# Binder design against a putative phage metallopeptidase domain-containing protein from *Thermosinus carboxydivorans*

Target: MKERSKFMSAEYFDAPEVEVIAKELIEDHHPNLCQAKIKYLFRTGDWESKGKTILGKAEKLNDKIKHLAGYDFIITINQIMFFAMTPQQRRALVDHELTHCFVDEDDSGNPVYKILPHDVEEFHSIIRRHGLWQEDLRKTETAMEQHRQLSLFKRTGTEG

Starting minibinder: MKETIKQLEEIFDSLAQMARDTFKDLEPNRNEPGEANLIAALTIVALFRMMKAVSKAIDELEELLQ

Computed backbone of the complex, before any changes:
């Protein structure tokens, strides 16, 4: 039990490569986050849940830890997997984690920090057997169509 | 059984060293995405899975010695 390899154990380091990507994305796509203080970390070592490699995680800090650390959110990225990703994949992963982070207001106008769930969660076998059987899954098709339209504009040199 | 545990610990350490060596190749090449970087990352993930399996075997043998 003791003296097993520390390389497999979780360790955390500042992730300046993630921070650079995140600041651009916040400016372009996440104005809701411009006043939030976000810490960006790499996690090394083994990071697996239920047989799946974890690529990243977004967390909000409770008030006590916010006071001690000075951050509203922490985004942690799997360093090994990030280093294997293309620039486009890295941007998509960071954008995904930022999309979990949301600043809302309570009834008094004070900021409330939230972690949003994904829009939809579904098994591939259910989609294979039944297609896009509910509205949230059908909205995925709409999102894909919107992506194709944006790609056409970028291919012609025009941004929409 | 103690001898078997020692052999398993040596295998664990070998797997860990392979993972560290693979990461040493991956890290400086992180800005050149391609098949080699993906293979290296997947190799490290597979090595971590093997290390977990060996660690479980060691734990079970140690429990039998109690």
């Amino acid at each position: 039990m003791k003296e097993r390899s520390k390389f497999m154990s979780a360790e955390y380091f500042d992730a300046p490569e993630v921070e650079v990507i995140a600041k651009e994305l916040i400016e372009d796509h996440h104005p809701n986050l411009c006043q939030a203080k976000i810490k960006y970390l790499f996690r090394t070592g083994d990071w697996e849940s239920k047989g799946k490699t974890i690529l990243g995680k977004a967390e909000k800090l409770n008030d006590k830890i916010k006071h001690l650390a000075g951050y509203d959110f922490i985004i942690t990225i799997n360093q090994i997997m990030f280093f294997a990703m293309t620039p486009q994949q890295r941007r998509a992963l960071v954008d995904h984690e930022l999309t979990h982070c949301f600043v809302d207001e309570d009834d008094s106008g004070n900021p409330v920090y939230k972690i949003l769930p994904h829009d939809v969660e579904e098994f591939h076998s259910i989609i294979r057997r039944h297609g896009l059987w509910q509205e949230d899954l059908r909205k995925t098709e709409t999102a894909m169509e919107q992506h194709r339209q944006l790609s056409l504009f970028k291919r012609t040199g025009t941004e929409g | 059984m103690k001898e078997t545990i020692k052999q398993l610990e040596e295998i664990f350490d070998s797997l860990a060293q392979m993972a560290r060596d693979t990461f040493k190749d991956l890290e400086p090449n992180r800005n050149e995405p391609g098949e080699a970087n993906l293979i290296a990352a997947l190799t490290i993930v597979a090595l971590f899975r093997m290390m977990k399996a060996v660690s479980k075997a060691i734990d079970e043998l140690e429990e039998l010695l109690q």

No measured data enter here; every structure and outcome is a computed prediction.

## Step 1

Binder phenylalanine 48, in helix 2, was swapped to methionine. Its ring had rested against the target's Phe7, Met8, Gly45, Asp46 and Ile80. The short version: likely worse binding. Met48 lost touch with Phe7 and Ile80, suggesting that a flexible chain could not span this site as the ring did.

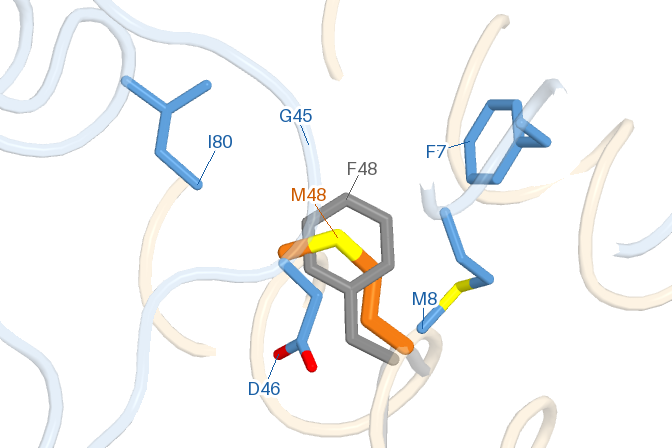
Phenylalanine 48 to methionine, with the old side chain gray, the new one orange, and target Phe7, Met8, Gly45, Asp46 and Ile80 blue. Dashes in these pictures mark polar contacts in a single prediction; only those that persist from model to model count as bonds in the text.

## Step 2

The same ring was replaced again, binder phenylalanine 48 to leucine. The predicted consequence for complex formation was a large loss. No reliable binding arrangement emerged, so hydrophobicity alone was apparently insufficient here.

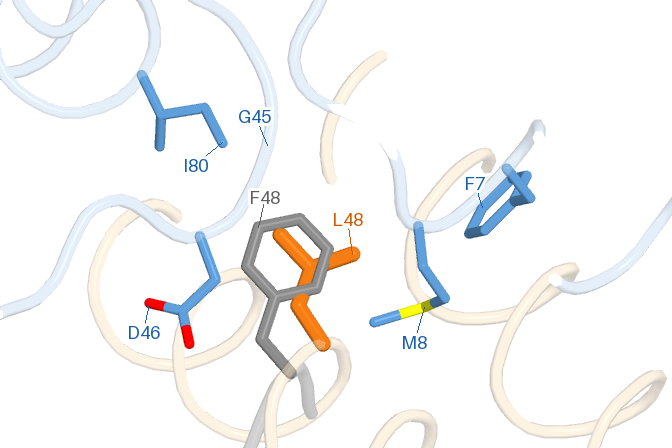
Phenylalanine 48 to leucine, beside target Phe7, Met8 and Ile80.

## Step 3

Two binder swaps in helix 2 came together: leucine 38 to methionine and phenylalanine 48 to serine. Leu38 had only grazed target Ala84. Predicted binding moved sharply downward, and the binder could not be placed with confidence. Losing the ring was the likelier cause, though neither swap was tested alone.

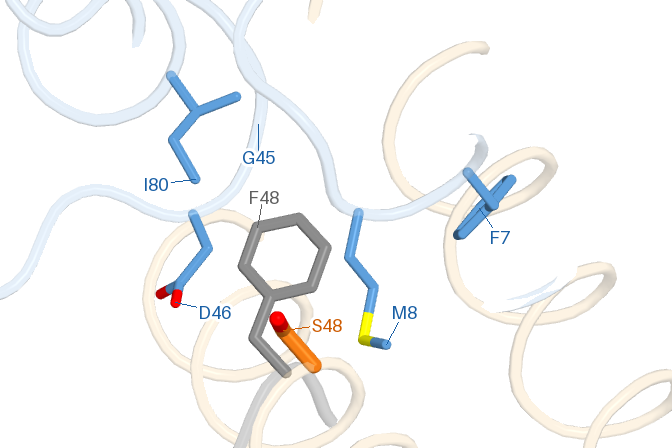
Phenylalanine 48 to serine, beside target Phe7, Met8 and Ile80.

## Step 4

Binder valine 45, in helix 2, was swapped to tyrosine. The valine had just reached target Thr53 and Met81. The swap was predicted to favor binding, giving a new best design.

Tyr45 lay against the target's Asp46, Glu48, Thr53, Ile80 and Met81, and hydrogen-bonded to Asn78 and the backbone of Gly45 and Trp47. A large ring with a polar tip probably suited this underfilled, partly polar site.

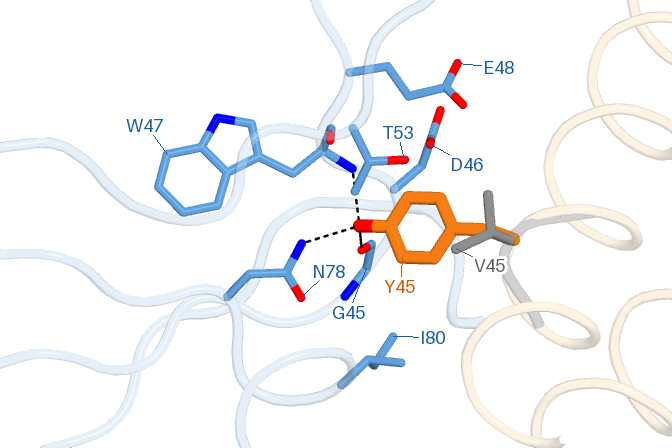
Valine 45 to tyrosine, among target Gly45, Asp46, Trp47, Glu48, Thr53, Asn78 and Ile80.

## Step 5

In the binder's loop, arginine 30 was swapped to asparagine. The arginine had formed a salt bridge with target Glu17, touched Phe83 and hydrogen-bonded through its backbone to Arg90. In short, binding was likely worse, and the swap was dropped. Asn30 kept the latter two contacts but lost the bridge, plausibly for want of length and charge.

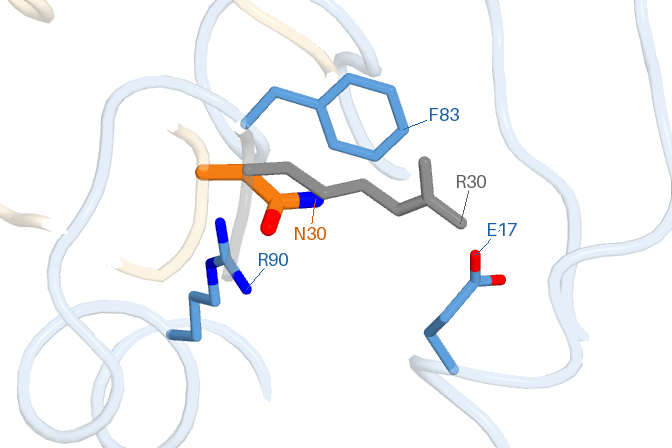
Arginine 30 to asparagine, near target Glu17, Phe83 and Arg90.

## Step 6

The binder took three swaps: alanine 16 to aspartate and phenylalanine 23 to tyrosine in helix 1, and methionine 51 to glutamate in helix 2. On the target, Ala16 had brushed Lys6, Phe23 had met Phe7, Gln79, Ile80 and Phe83, and Met51 had touched Met8. Complex formation showed a predicted gain, and all three were carried forward.

Asp16 settled against Lys6 and Phe7 and hydrogen-bonded to the backbone of Phe7 and Met8. Tyr23 added a hydrogen bond to Gln79, while Glu51 still touched Met8. The new polar bonds may have helped, but this step could not apportion credit.

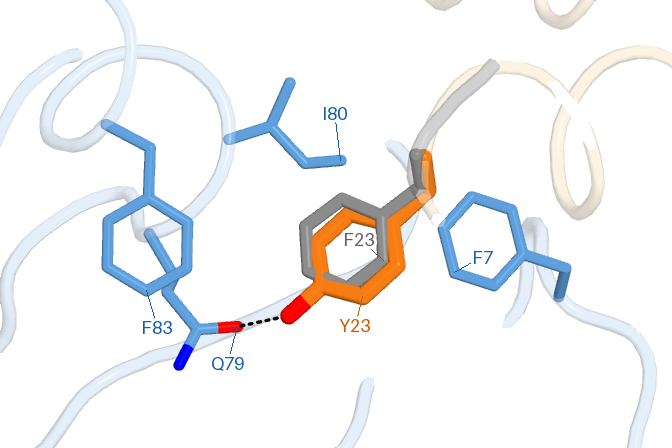
Phenylalanine 23 to tyrosine, among target Phe7, Gln79, Ile80 and Phe83.

## Step 7

The binder swaps were asparagine 31 to glutamine in the loop, with leucine 38 to methionine and serine 55 to tyrosine in helix 2. Asn31 had skimmed target Arg90 and Leu38 target Ala84; Ser55 had no lasting partner. Predicted binding went down, so none was kept.

Met38 leaned on target Ala84, Gln31 grazed Pro87, and Tyr55 found no stable contact. Binder Tyr23 and Glu27 left target Phe83, and the bridge to target Glu17 disappeared, losses that perhaps outweighed the additions.

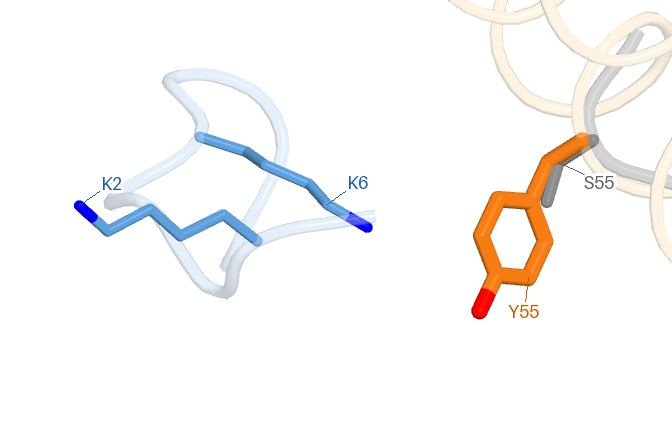
Serine 55 to tyrosine, near target Lys2 and Lys6.

## Step 8

Binder alanine 41, in helix 2, was swapped to glutamate. Its methyl group had sat against target Ile80. The model strongly disfavored binding and gave no dependable complex. A larger, charged side chain probably could not be buried against this hydrophobic surface.

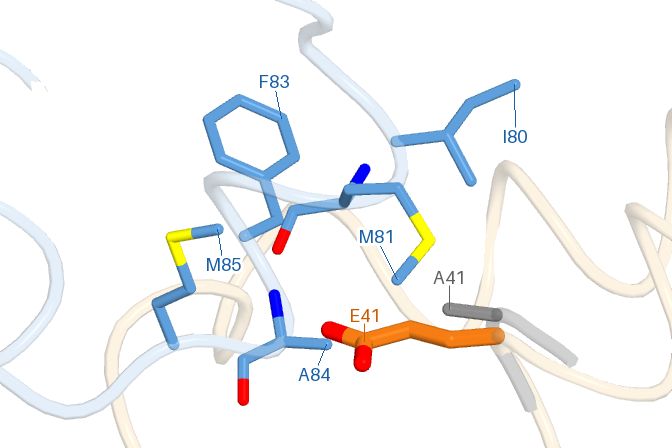
Alanine 41 to glutamate, overlaid on the earlier design's pose near target Ile80, Met81, Phe83, Ala84 and Met85.

## Step 9

Binder aspartate 16 was swapped to methionine, and leucine 38 to tryptophan. Asp16 had bonded to the backbone of target Phe7 and Met8, while Leu38 had hardly reached Ala84. The short answer was likely much worse binding, and both were discarded.

Met16 touched target Ser5, Phe7 and Met8 without hydrogen bonding, and Trp38 met Met81 and Ala84. The lost bonds, the added bulk or both could have been responsible.

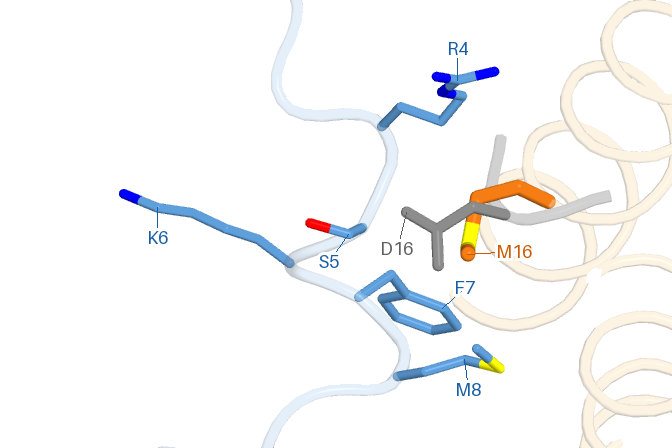
Aspartate 16 to methionine, along target Arg4, Ser5, Lys6, Phe7 and Met8.

## Step 10

Binder lysine 52, in helix 2, was swapped to arginine. The lysine had touched target Met8 and formed salt bridges with Asp46 and Glu48. For complex formation, the prediction was essentially no difference, and lysine stayed. Arg52 kept the Asp46 bridge and rested against Glu48, so either positive residue seemed acceptable beside this acidic loop.

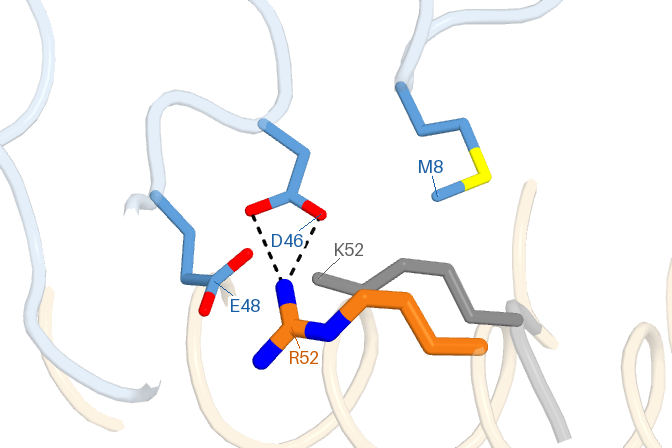
Lysine 52 to arginine, near target Met8, Asp46 and Glu48.

## Step 11

At the end of binder helix 1, glutamate 27 was swapped to tyrosine and proline 28 to glutamate. Glu27 had lain against target Phe83, and Pro28 had no regular contact. Predicted binding moved upward, making this the best design so far.

Tyr27 stayed on target Phe83, Glu28 remained unengaged, and binder Leu26 gained target Ala84. An aromatic neighbor may have suited Phe83 better, or removing proline may have steadied the helix; the two swaps were not separated.

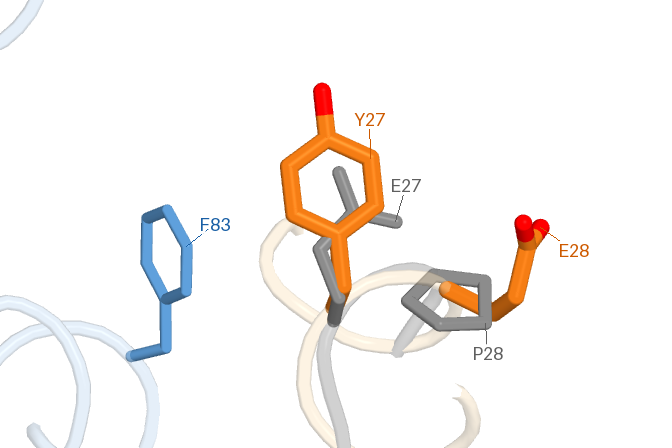
Glutamate 27 to tyrosine and proline 28 to glutamate, with target Phe83.

## Step 12

Binder arginine 20, in helix 1, was swapped to phenylalanine, and phenylalanine 48 to histidine. Both had touched target Phe7, with Phe48 also covering Met8, Gly45, Asp46 and Ile80. The pair was predicted to disfavor binding and was set aside.

Phe20 still met target Phe7, but His48 lost Gly45 and Ile80. The smaller, more polar ring may have fitted poorly, though position 20 could have contributed.

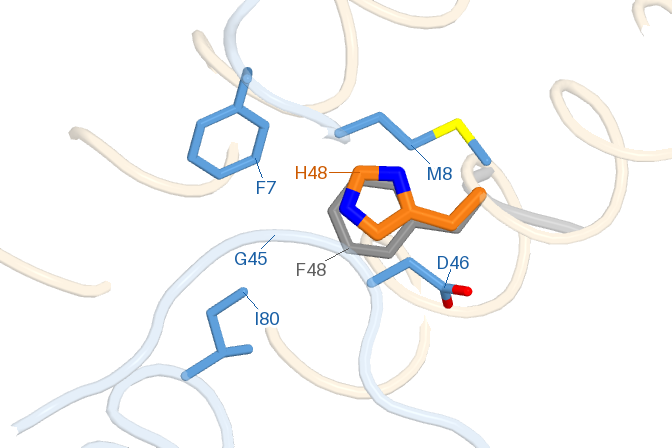
Phenylalanine 48 to histidine, beside target Phe7, Met8, Gly45, Asp46 and Ile80.

## Step 13

The binder swaps were leucine 26 to phenylalanine in helix 1, arginine 30 to glutamate, and glutamate 51 to aspartate. On the target, Leu26 had contacted Ile80, Phe83 and Ala84, Arg30 had engaged Phe83 and Arg90, and Glu51 had touched Met8. In brief, binding was likely far worse, and none was retained.

Asp51 kept its contact, but Phe26 and Glu30 both disengaged. Extra bulk at 26 or reversed charge at 30 might have loosened this end of the interface.

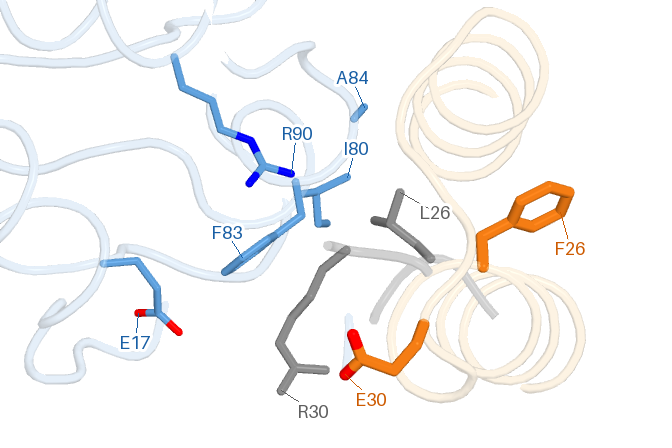
Leucine 26 to phenylalanine and arginine 30 to glutamate, near target Glu17, Ile80, Phe83, Ala84 and Arg90.

## Step 14

Binder tyrosine 23 was swapped to leucine, alongside asparagine 37 to leucine and arginine 49 to lysine in helix 2. Tyr23 had hydrogen-bonded to target Gln79 and Asn37 to the Phe83 backbone, while Arg49 had formed a salt bridge with Glu48. The expected effect on complex formation was a large loss, so these were dropped.

All three polar links vanished. Leu23 still touched target Phe7 and Ile80, and Leu37 met Ala84, but such nonpolar contacts apparently could not compensate.

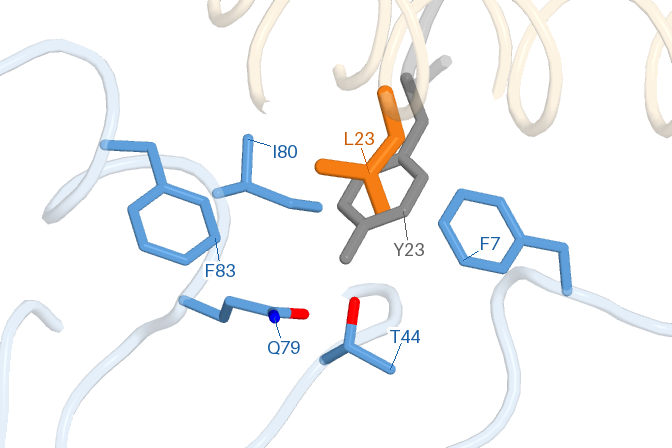
Tyrosine 23 to leucine, among target Phe7, Thr44, Gln79, Ile80 and Phe83.

## Step 15

Binder arginine 30 was swapped to methionine, and phenylalanine 48 to tryptophan. Arg30 had engaged target Phe83 and Arg90, and Phe48 had spanned Phe7, Met8, Gly45, Asp46 and Ile80. Predicted binding fell steeply, and neither was kept.

Both replacements retained their partners, so their contacts did not explain the result. Binder Asp16 lost its bond to the target's Phe7 backbone, possibly because the larger ring shifted that segment.

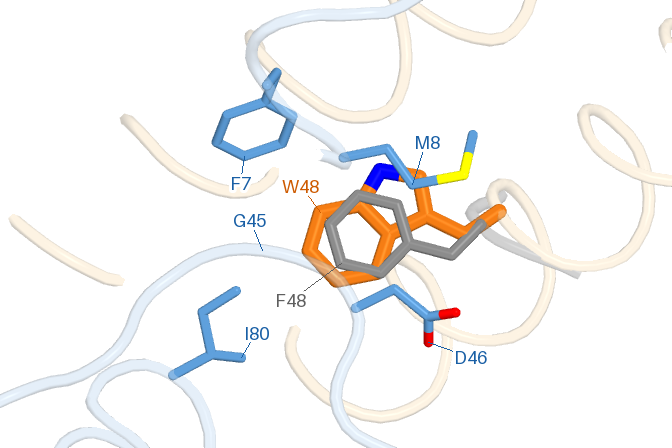
Phenylalanine 48 to tryptophan, beside target Phe7, Met8, Gly45, Asp46 and Ile80.

## Step 16

Binder aspartate 16 was swapped back to alanine. It had touched target Lys6 and Phe7 and bonded to the backbone of Phe7 and Met8. The swap was predicted to disfavor binding and was not kept. Ala16 merely brushed target Ser5. This single change supported a role for Asp16, probably because its carboxylate could accept hydrogen bonds from backbone amides.

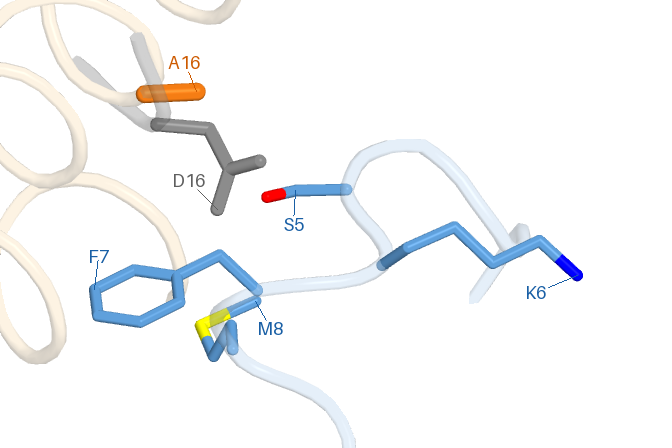
Aspartate 16 to alanine, along target Ser5, Lys6, Phe7 and Met8.

## What the predictions favor

The overall best design came from step 11 and carried Asp16, Tyr23, Tyr27, Glu28, Tyr45 and Glu51. Its modelled interface was confident, and it was predicted to bind far better than the start.

Final minibinder: MKETIKQLEEIFDSLDQMARDTYKDLYENRNEPGEANLIAALTIYALFRMEKAVSKAIDELEELLQ

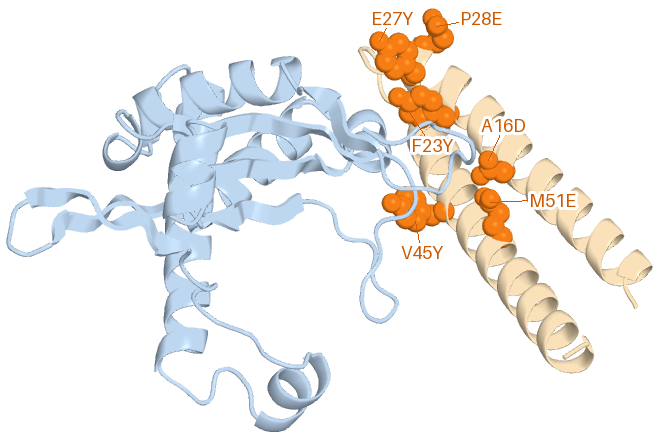
The final complex, with the target pale blue, the binder pale orange, and side chains differing from the start as orange spheres.

The predictions favored a hydrophobic center with well-placed polar bonds around it. Binder position 48 wanted phenylalanine against target Phe7, Met8 and Ile80; every design replacing it fared worse. Single swaps also supported tyrosine at 45 for packing and hydrogen bonding, aspartate at 16 for the target backbone, and alanine at 41 against target Ile80. Arginine beat asparagine at 30, although its bridge to target Glu17 was absent from the final model. Position 52 accepted lysine or arginine.

Binder Tyr23, Leu26, Tyr27, Asn37 and Arg49 were supported only by combined swaps. The predictions argued against a glutamate at 41, a different shape at 48, and trading polar bonds for nonpolar contact.